# A helical minibinder against a spirochaete ATPase domain

A methionine, its flexible side chain exposed near the end of a helix, marks one edge of this binding site. From it a nonpolar strip runs toward a cluster of tyrosines and charged residues. The target is a histidine kinase/HSP90-like ATPase domain-containing protein from an unclassified Spirochaetota, possibly just one domain of it.

Target sequence: MNDNKEVKIHLSIKPTWSILKEVHEKTETFLKNKNFKIDFIEATIMCGAELVENAIKYGSEDEGHSIITFDLTTHEGEVVITVTNGIKDEKDALNVKTHIDKVKRTDDPGKLYTERLMELMENPKPGVSQLGLYRIAYEGEFKLDYIFKNKLLSVIAQRKY

Starting 65-residue minibinder: NPRIDFLYRQILAYLEEVRQLYEAIAATGDPDSPEARRLKAELERVKAENEEVIKQFIEAIEAAR

Here is the predicted structure of the unmutated complex.
Amino acid sequence: MNDNKEVKIHLSIKPTWSILKEVHEKTETFLKNKNFKIDFIEATIMCGAELVENAIKYGSEDEGHSIITFDLTTHEGEVVITVTNGIKDEKDALNVKTHIDKVKRTDDPGKLYTERLMELMENPKPGVSQLGLYRIAYEGEFKLDYIFKNKLLSVIAQRKY
Amino acid sequence: NPRIDFLYRQILAYLEEVRQLYEAIAATGDPDSPEARRLKAELERVKAENEEVIKQFIEAIEAAR
Repeated sequence: MNDNKEVKIHLSIKPTWSILKEVHEKTETFLKNKNFKIDFIEATIMCGAELVENAIKYGSEDEGHSIITFDLTTHEGEVVITVTNGIKDEKDALNVKTHIDKVKRTDDPGKLYTERLMELMENPKPGVSQLGLYRIAYEGEFKLDYIFKNKLLSVIAQRKY
Repeated sequence: NPRIDFLYRQILAYLEEVRQLYEAIAATGDPDSPEARRLKAELERVKAENEEVIKQFIEAIEAAR
């Protein structure tokens, strides 16, 4: 991550579902004002929504609410979304890590997405499916990464434009 | 793509229904109870009902490539 990148949207909010509307509206307004193409705006809104929904799931599962941080930056032809939330259970961080590592390693995100869908159909399990990460990679054409430090999970999505 | 978004939302609804059924089965405390067996049968019905949606979604995202 480049520390000199300009932050264009920054939200620091309790994990409530109303944050999704705010993220959507701020992202749409900002990108429209910069004359981005509609397909790129829609992909970026989708990516933000999927990442924030994931963060809310971890924050709403127990009494210890954590603040969700949403950051969107544009710099030198690249958009970067970073969503940060607290993770109390290391199993949840491992779950995210496992799926992002698969997405990062693949040379065929579409195949990986369909394989995940088939896996969920044949072996439905309790817990977070992380299907949104595969959607971000394939439908959104974002590259994914993560940082897990001090019980804080940051998921980073970037796409060139 | 409205078709892909529609199918995706149906898949999410399916996954949530599965999650709820697993929680309900666990809540019985006895996987061999009549209630647990009924819930497991419902889970299989839900899986069968959604098999076609998932296949249609896969076809739609592959066709859009």

The binder lays two helices across the site. On its first helix, D5 forms a salt bridge with target R135, Y8 rests against target E50, L131 and R135, and I11 and L15 meet target L117 and L120. Its second helix runs from target P124, past M121, to Y113 and Y138. All structures and effects on binding here are computed, not measured, and may be mistaken.

## The second helix along the nonpolar strip

Trial 1 makes the change I58D, which is predicted to weaken binding sharply. The isoleucine, on the second helix, lies against target T114, L117 and M118, whereas the aspartate variant has no reliable pose. Burying a carboxylate on this largely nonpolar patch probably costs too much, and I58 stays.

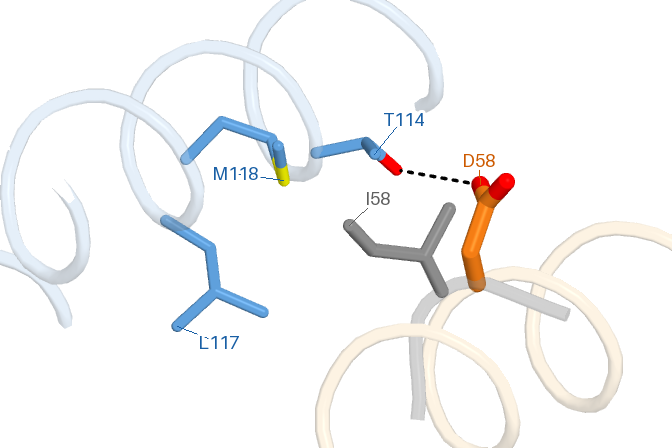
I58D beside target T114, L117 and M118, with the old side chain gray, the new one orange and target residues blue. In every panel, a dashed line is a polar contact in that particular model; a bond that most other predictions lack is treated as absent in the text.

In trial 2, I61V leaves predicted binding about the same. One turn farther along the helix, valine keeps the isoleucine's packing against target Y113, T114 and Y138 and its backbone hydrogen bond to Y138. Binder R65 adds contacts with target G110 and Y138. The extra carbon seems dispensable, but the change is not kept.

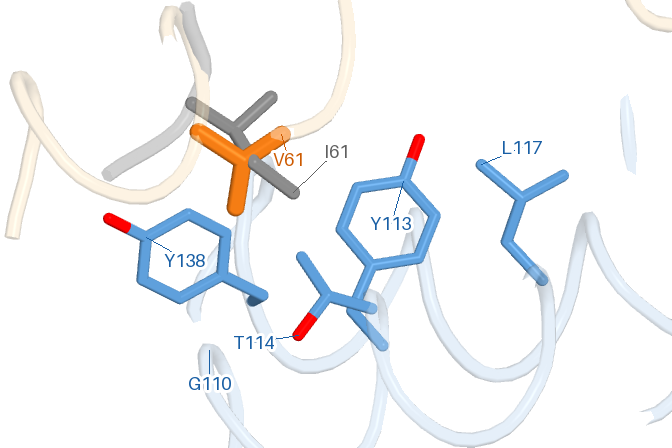
I61V with target G110, Y113, T114, L117 and Y138.

Trial 3 introduces E51L, and predicted binding is stronger. The glutamate on the second helix only grazes target M121, while leucine settles against it, plausibly because a hydrocarbon suits methionine better than a carboxylate does. Binder Y14 also gains a hydrogen bond to the backbone of target L120, and R65 one to Y138, although I61 loses its contact with T114 and its backbone bond. This becomes the best design so far.

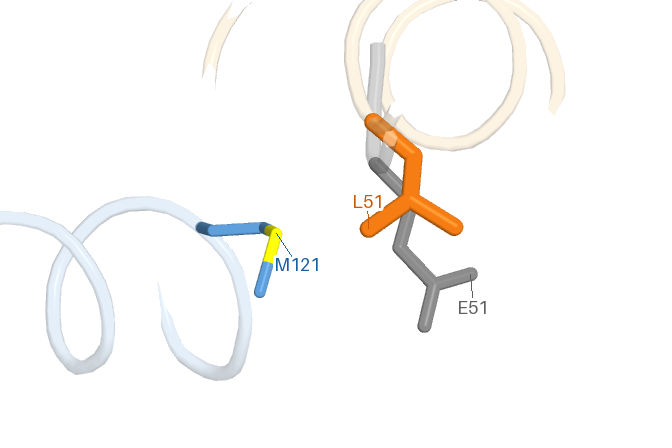
E51L next to target M121.

Trial 4 pairs F57R with R65F and underperforms badly in silico. Binder F57 lies against target Y113 and L117; arginine gives up L117 but hydrogen-bonds to Y113 and forms a salt bridge with E139. At the binder's C-terminus, F65 still touches target Y138 without the arginine's hydrogen bond, and Y14 loses its bond to target L120. The new polar contacts may not repay these losses, but the blame cannot be divided between the changes. Both are dropped.

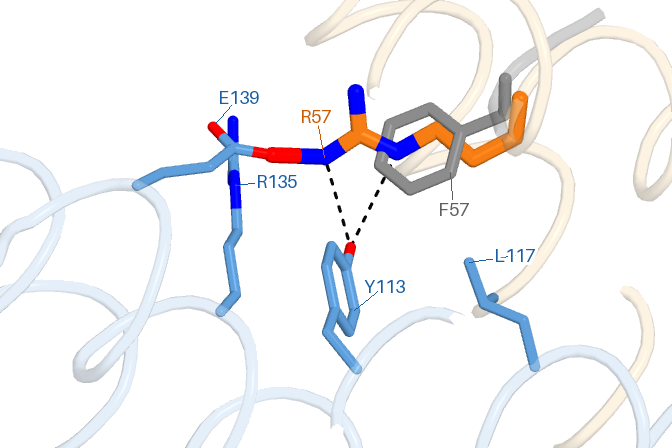
F57R among target Y113, L117, R135 and E139.

## The first helix and the binder's ends

I11L, in trial 5, is predicted to be harmful. Isoleucine on the first helix packs against target L117, which leucine only brushes. The hydrogen bonds from binder Y14 and R65 disappear and D5 comes near the like-charged target E139, though R65 finds a salt bridge with target D108. The two side chains are equal in size, so their branching probably matters. I11 is retained.

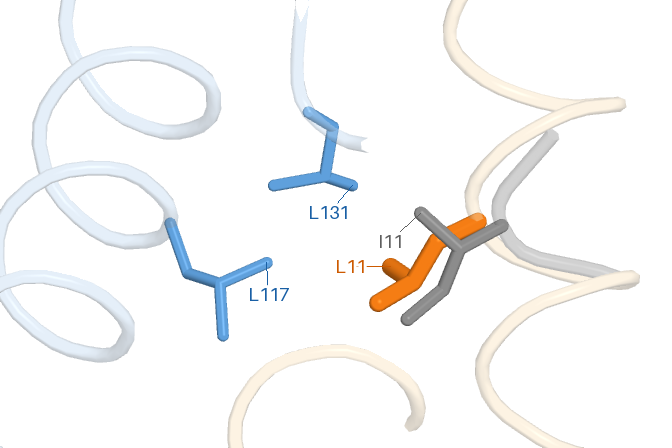
I11L with target L117 and L131.

Trial 6 tests R65Q, which is predicted to be harmless. Like the terminal arginine, glutamine lies against target Y138 and hydrogen-bonds to it, suggesting that this contact needs no positive charge. With nothing gained, R65 remains.

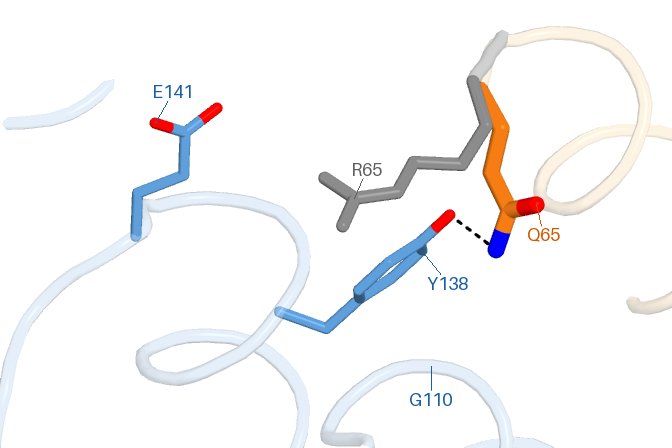
R65Q near target G110, Y138 and E141.

Trial 7 combines P2A and I58F, and together they are predicted to strengthen binding greatly. Neither proline nor alanine at binder position 2 makes lasting contact with the target. At position 58, phenylalanine keeps target T114 and L117, leaves M118 and reaches the rings of Y113 and Y138.

The pose shifts as well. Binder L15 and V18 move onto target M121 and N1 makes a backbone hydrogen bond to target E42, while Y8 leaves target E50 and L131. Aromatic packing is an attractive explanation, but this trial does not separate the two changes. Both are carried forward.

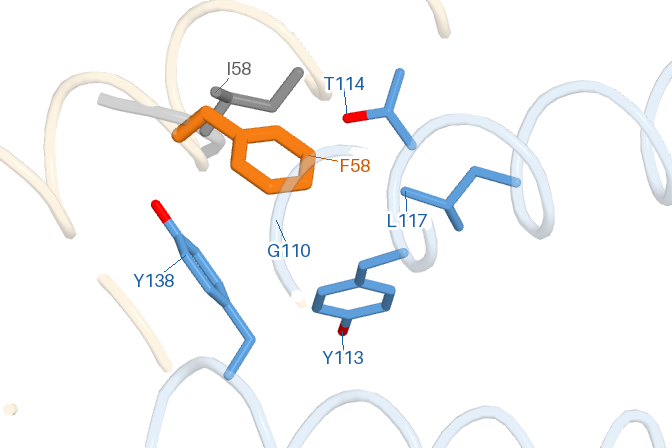
I58F with target G110, Y113, T114, L117 and Y138, the old binder laid onto the new pose.

## Around target L117, M118 and M121

With L51G and I54F in trial 8, predicted binding is much weaker. Binder L51 now covers target M118 and M121, contacts that glycine cannot make. At position 54, isoleucine lies on target L117 and M118, while phenylalanine meets L117, L120 and M121. The binder shifts, returning Y8 to target E50 and L131 and taking L15 and V18 off M121. Lost packing, glycine's poor helix propensity or the bulkier ring could each contribute, and neither change is kept.

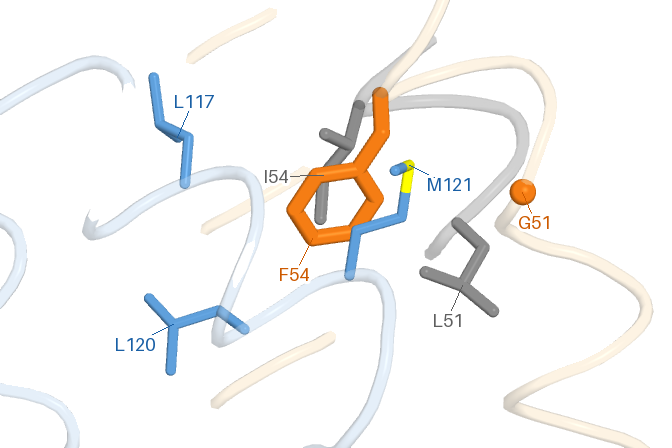
I54F and L51G with target L117, L120 and M121, the old binder laid onto the new pose.

Trial 9, L51R, makes no appreciable difference to predicted binding. Arginine covers target M118 and M121 as leucine does and adds a salt bridge with E122, while binder Y8 regains target L131. Its long aliphatic stem seems to stand in for leucine, with the exposed charge pair adding little. The best design so far keeps L51.

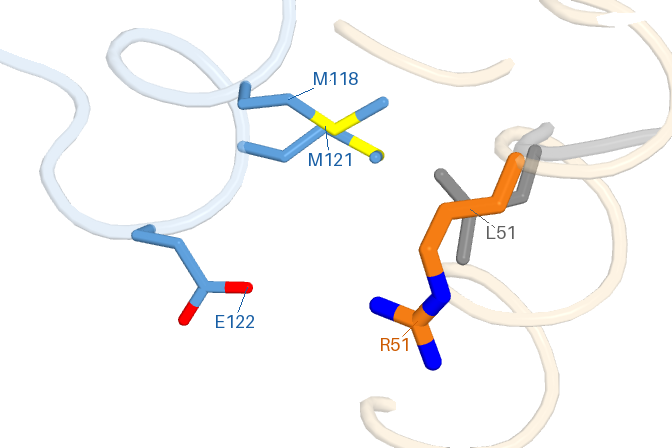
L51R beside target M118, M121 and E122.

F58M, the change in trial 10, is predicted to weaken binding severely. Methionine touches target L117 and M118 but loses the phenylalanine's contacts with Y113, T114 and Y138. The pose shifts, binder Y8 returns to target E50 and L131, and N1, L15 and V18 lose the contacts gained in trial 7. Since A2 is still present, this supports the ring at 58 as a main source of that earlier gain. F58 stays.

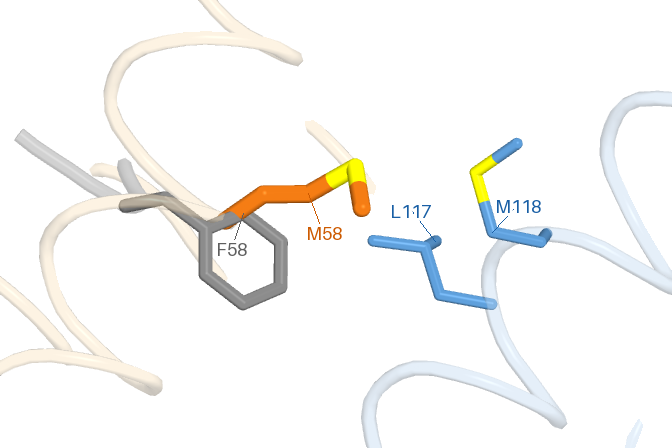
F58M with target L117 and M118, the old binder laid onto the new pose.

Trial 11 makes I11E and underperforms by a wide margin in silico. Although binder I11 only skims target L117 in the current pose, glutamate there leaves no dependable model of the complex. A lightly contacting position may still be too enclosed to accept a charge. The change is discarded.

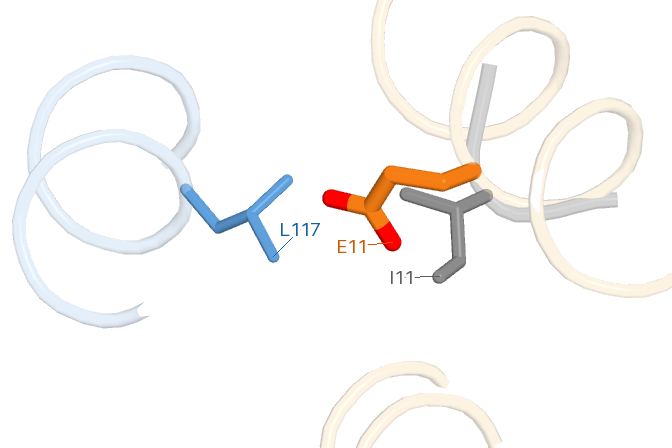
I11E near target L117, the variant laid onto the earlier design's pose.

In trial 12, I4P and I11V together are predicted to be very harmful. Binder I4 grazes target E139, and proline grazes both E139 and R135; valine at 11 packs more fully against target L117 than isoleucine does. The pose shifts, with Y8 back on target E50 and L131, N1 off E42, and V18 and K47 off M121. Proline lacks a backbone amide hydrogen and may distort the start of the first helix, though the pair alone cannot establish this. Both changes are set aside.

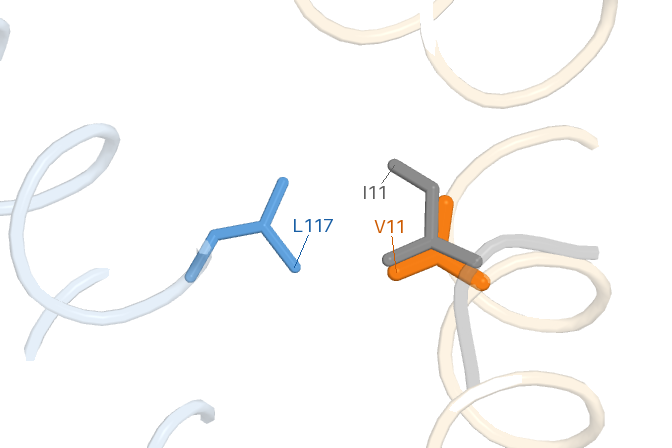
I11V next to target L117.

## The tyrosine cluster and the rest of the binding face

Trial 13 introduces F57Y, which outperforms the best design so far in silico. The ring still lies against target Y113, and its new hydroxyl hydrogen-bonds to Y113 and E139. Binder I4 also settles onto target E139, and R65 onto E141. Tyrosine seems to suit this border between aromatic and acidic surface by adding polar contacts without sacrificing the ring. It is carried forward.

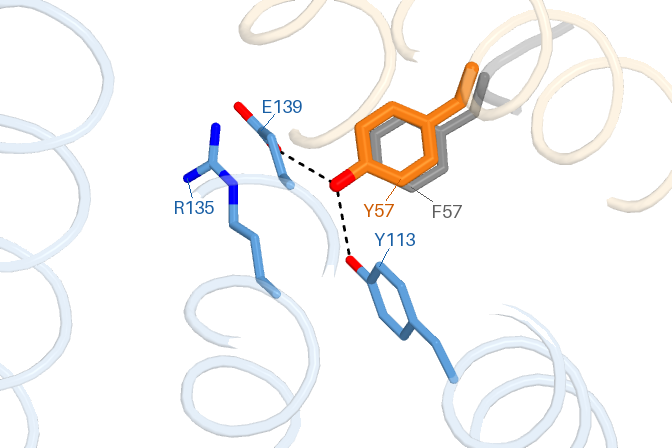
F57Y with target Y113, R135 and E139.

Predicted binding is essentially unchanged by N50L in trial 14. Both asparagine and leucine at this position on the second helix touch target M121, and binder V18 loses its own contact with that methionine. One contact may simply offset another, and N50 is retained.

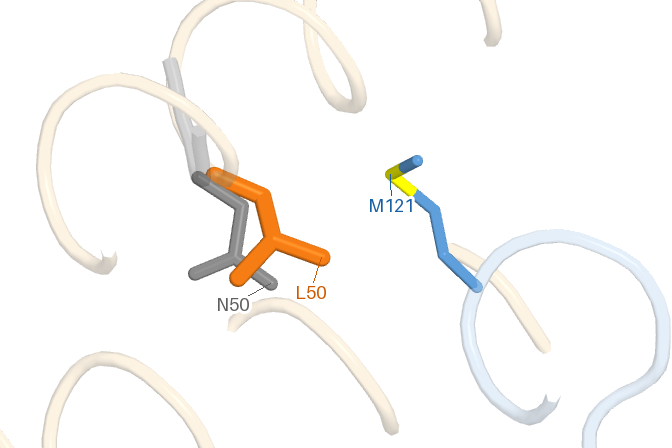
N50L beside target M121.

Y57E, in trial 15, is predicted to weaken binding drastically. The tyrosine's packing on target Y113 and its hydrogen bonds to Y113 and E139 all vanish; glutamate holds no stable contact, and the binder takes a different pose. Loss of the ring and repulsion from target E139 are both likely causes. Y57 stays.

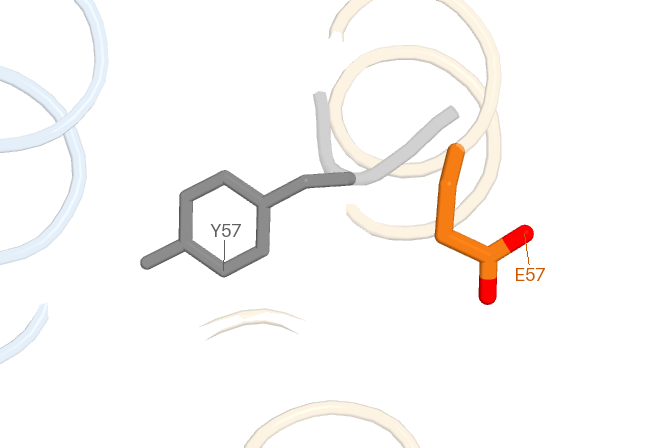
Y57E, with the old binder laid onto the new pose and no target residue close enough to draw.

Trial 16 makes I11V on its own, and it is predicted to be harmless. Valine, like isoleucine, lightly touches target L117, and both are β-branched, unlike the leucine of trial 5. The result points to I4P as the likelier problem in trial 12, although the design has since gained Y57. I11 is kept.

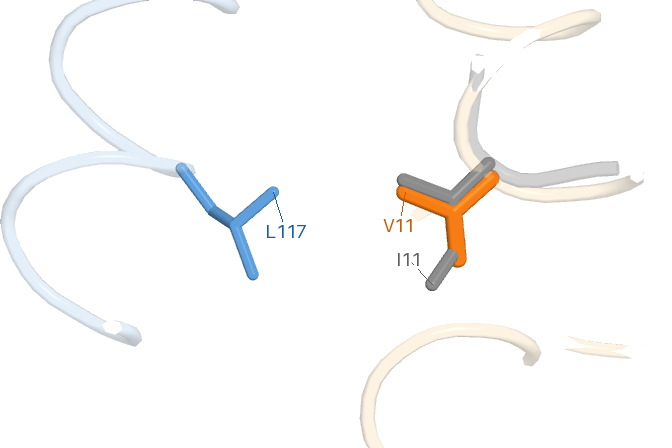
I11V with target L117.

For Y8K in trial 17, predicted binding is far weaker. The tyrosine on the first helix lies against target R135, and with lysine no trustworthy pose emerges. A ring can rest on an arginine's flat guanidinium group, whereas lysine would bring a like charge close, which may explain the loss. Y8 remains.

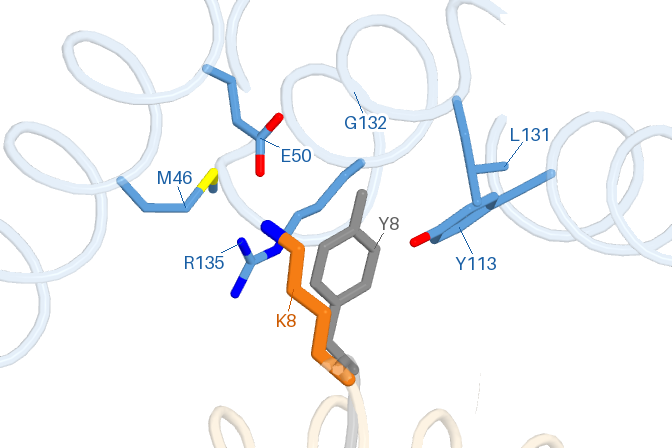
Y8K with target M46, E50, Y113, L131, G132 and R135, the variant laid onto the earlier design's pose.

Trial 18 tests E62Q, which has little effect on predicted binding. Near the end of the second helix, glutamate and glutamine each hydrogen-bond to target Y138, so the charge appears unnecessary. The change is not adopted.

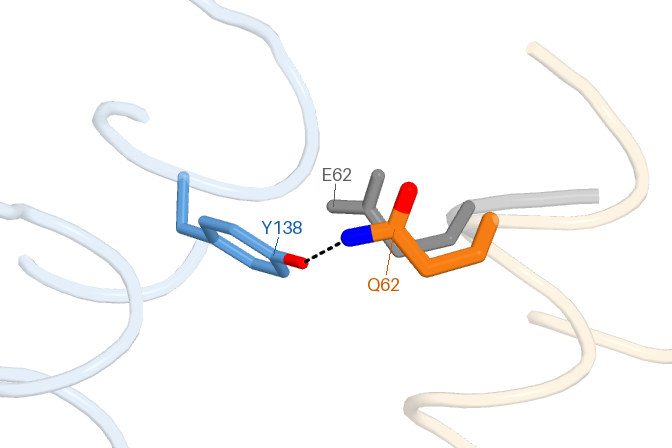
E62Q next to target Y138.

## The whole interface

The best design overall comes from trial 13 and carries P2A, E51L, F57Y and I58F. Its interface is modelled with confidence, and its predicted binding is far stronger than that of the starting design.

Final sequence: NARIDFLYRQILAYLEEVRQLYEAIAATGDPDSPEARRLKAELERVKAENLEVIKQYFEAIEAAR

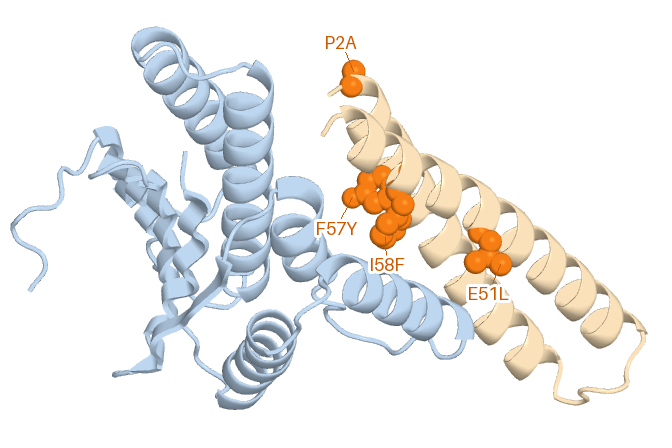
The final complex, with the target pale blue, the binder pale orange and side chains that differ from the start as orange spheres.

The predictions favor aromatic residues at three binder positions: phenylalanine at 58 against target G110, Y113, L117 and Y138; tyrosine at 57, bonding to target Y113 and E139; and tyrosine at 8 against target R135, which also pairs with binder D5. Over target M118 and M121 they favor a side chain with substantial hydrocarbon at 51, either leucine or arginine, with binder L15, V18 and I54 covering more of the strip. Position 11 does best with isoleucine or valine. There is more freedom at 50 and 61, and glutamine serves as well as a charged residue at 62 and 65.

The models argue against acidic residues at 11, 57 and 58, lysine at 8, leucine at 11 and methionine at 58. Proline at 4, glycine at 51 with phenylalanine at 54, and arginine at 57 with phenylalanine at 65 are also suspect, though seen only in paired changes. Throughout, the predictions favor preserving aromatic and nonpolar packing, and adding polar contacts where they leave it intact.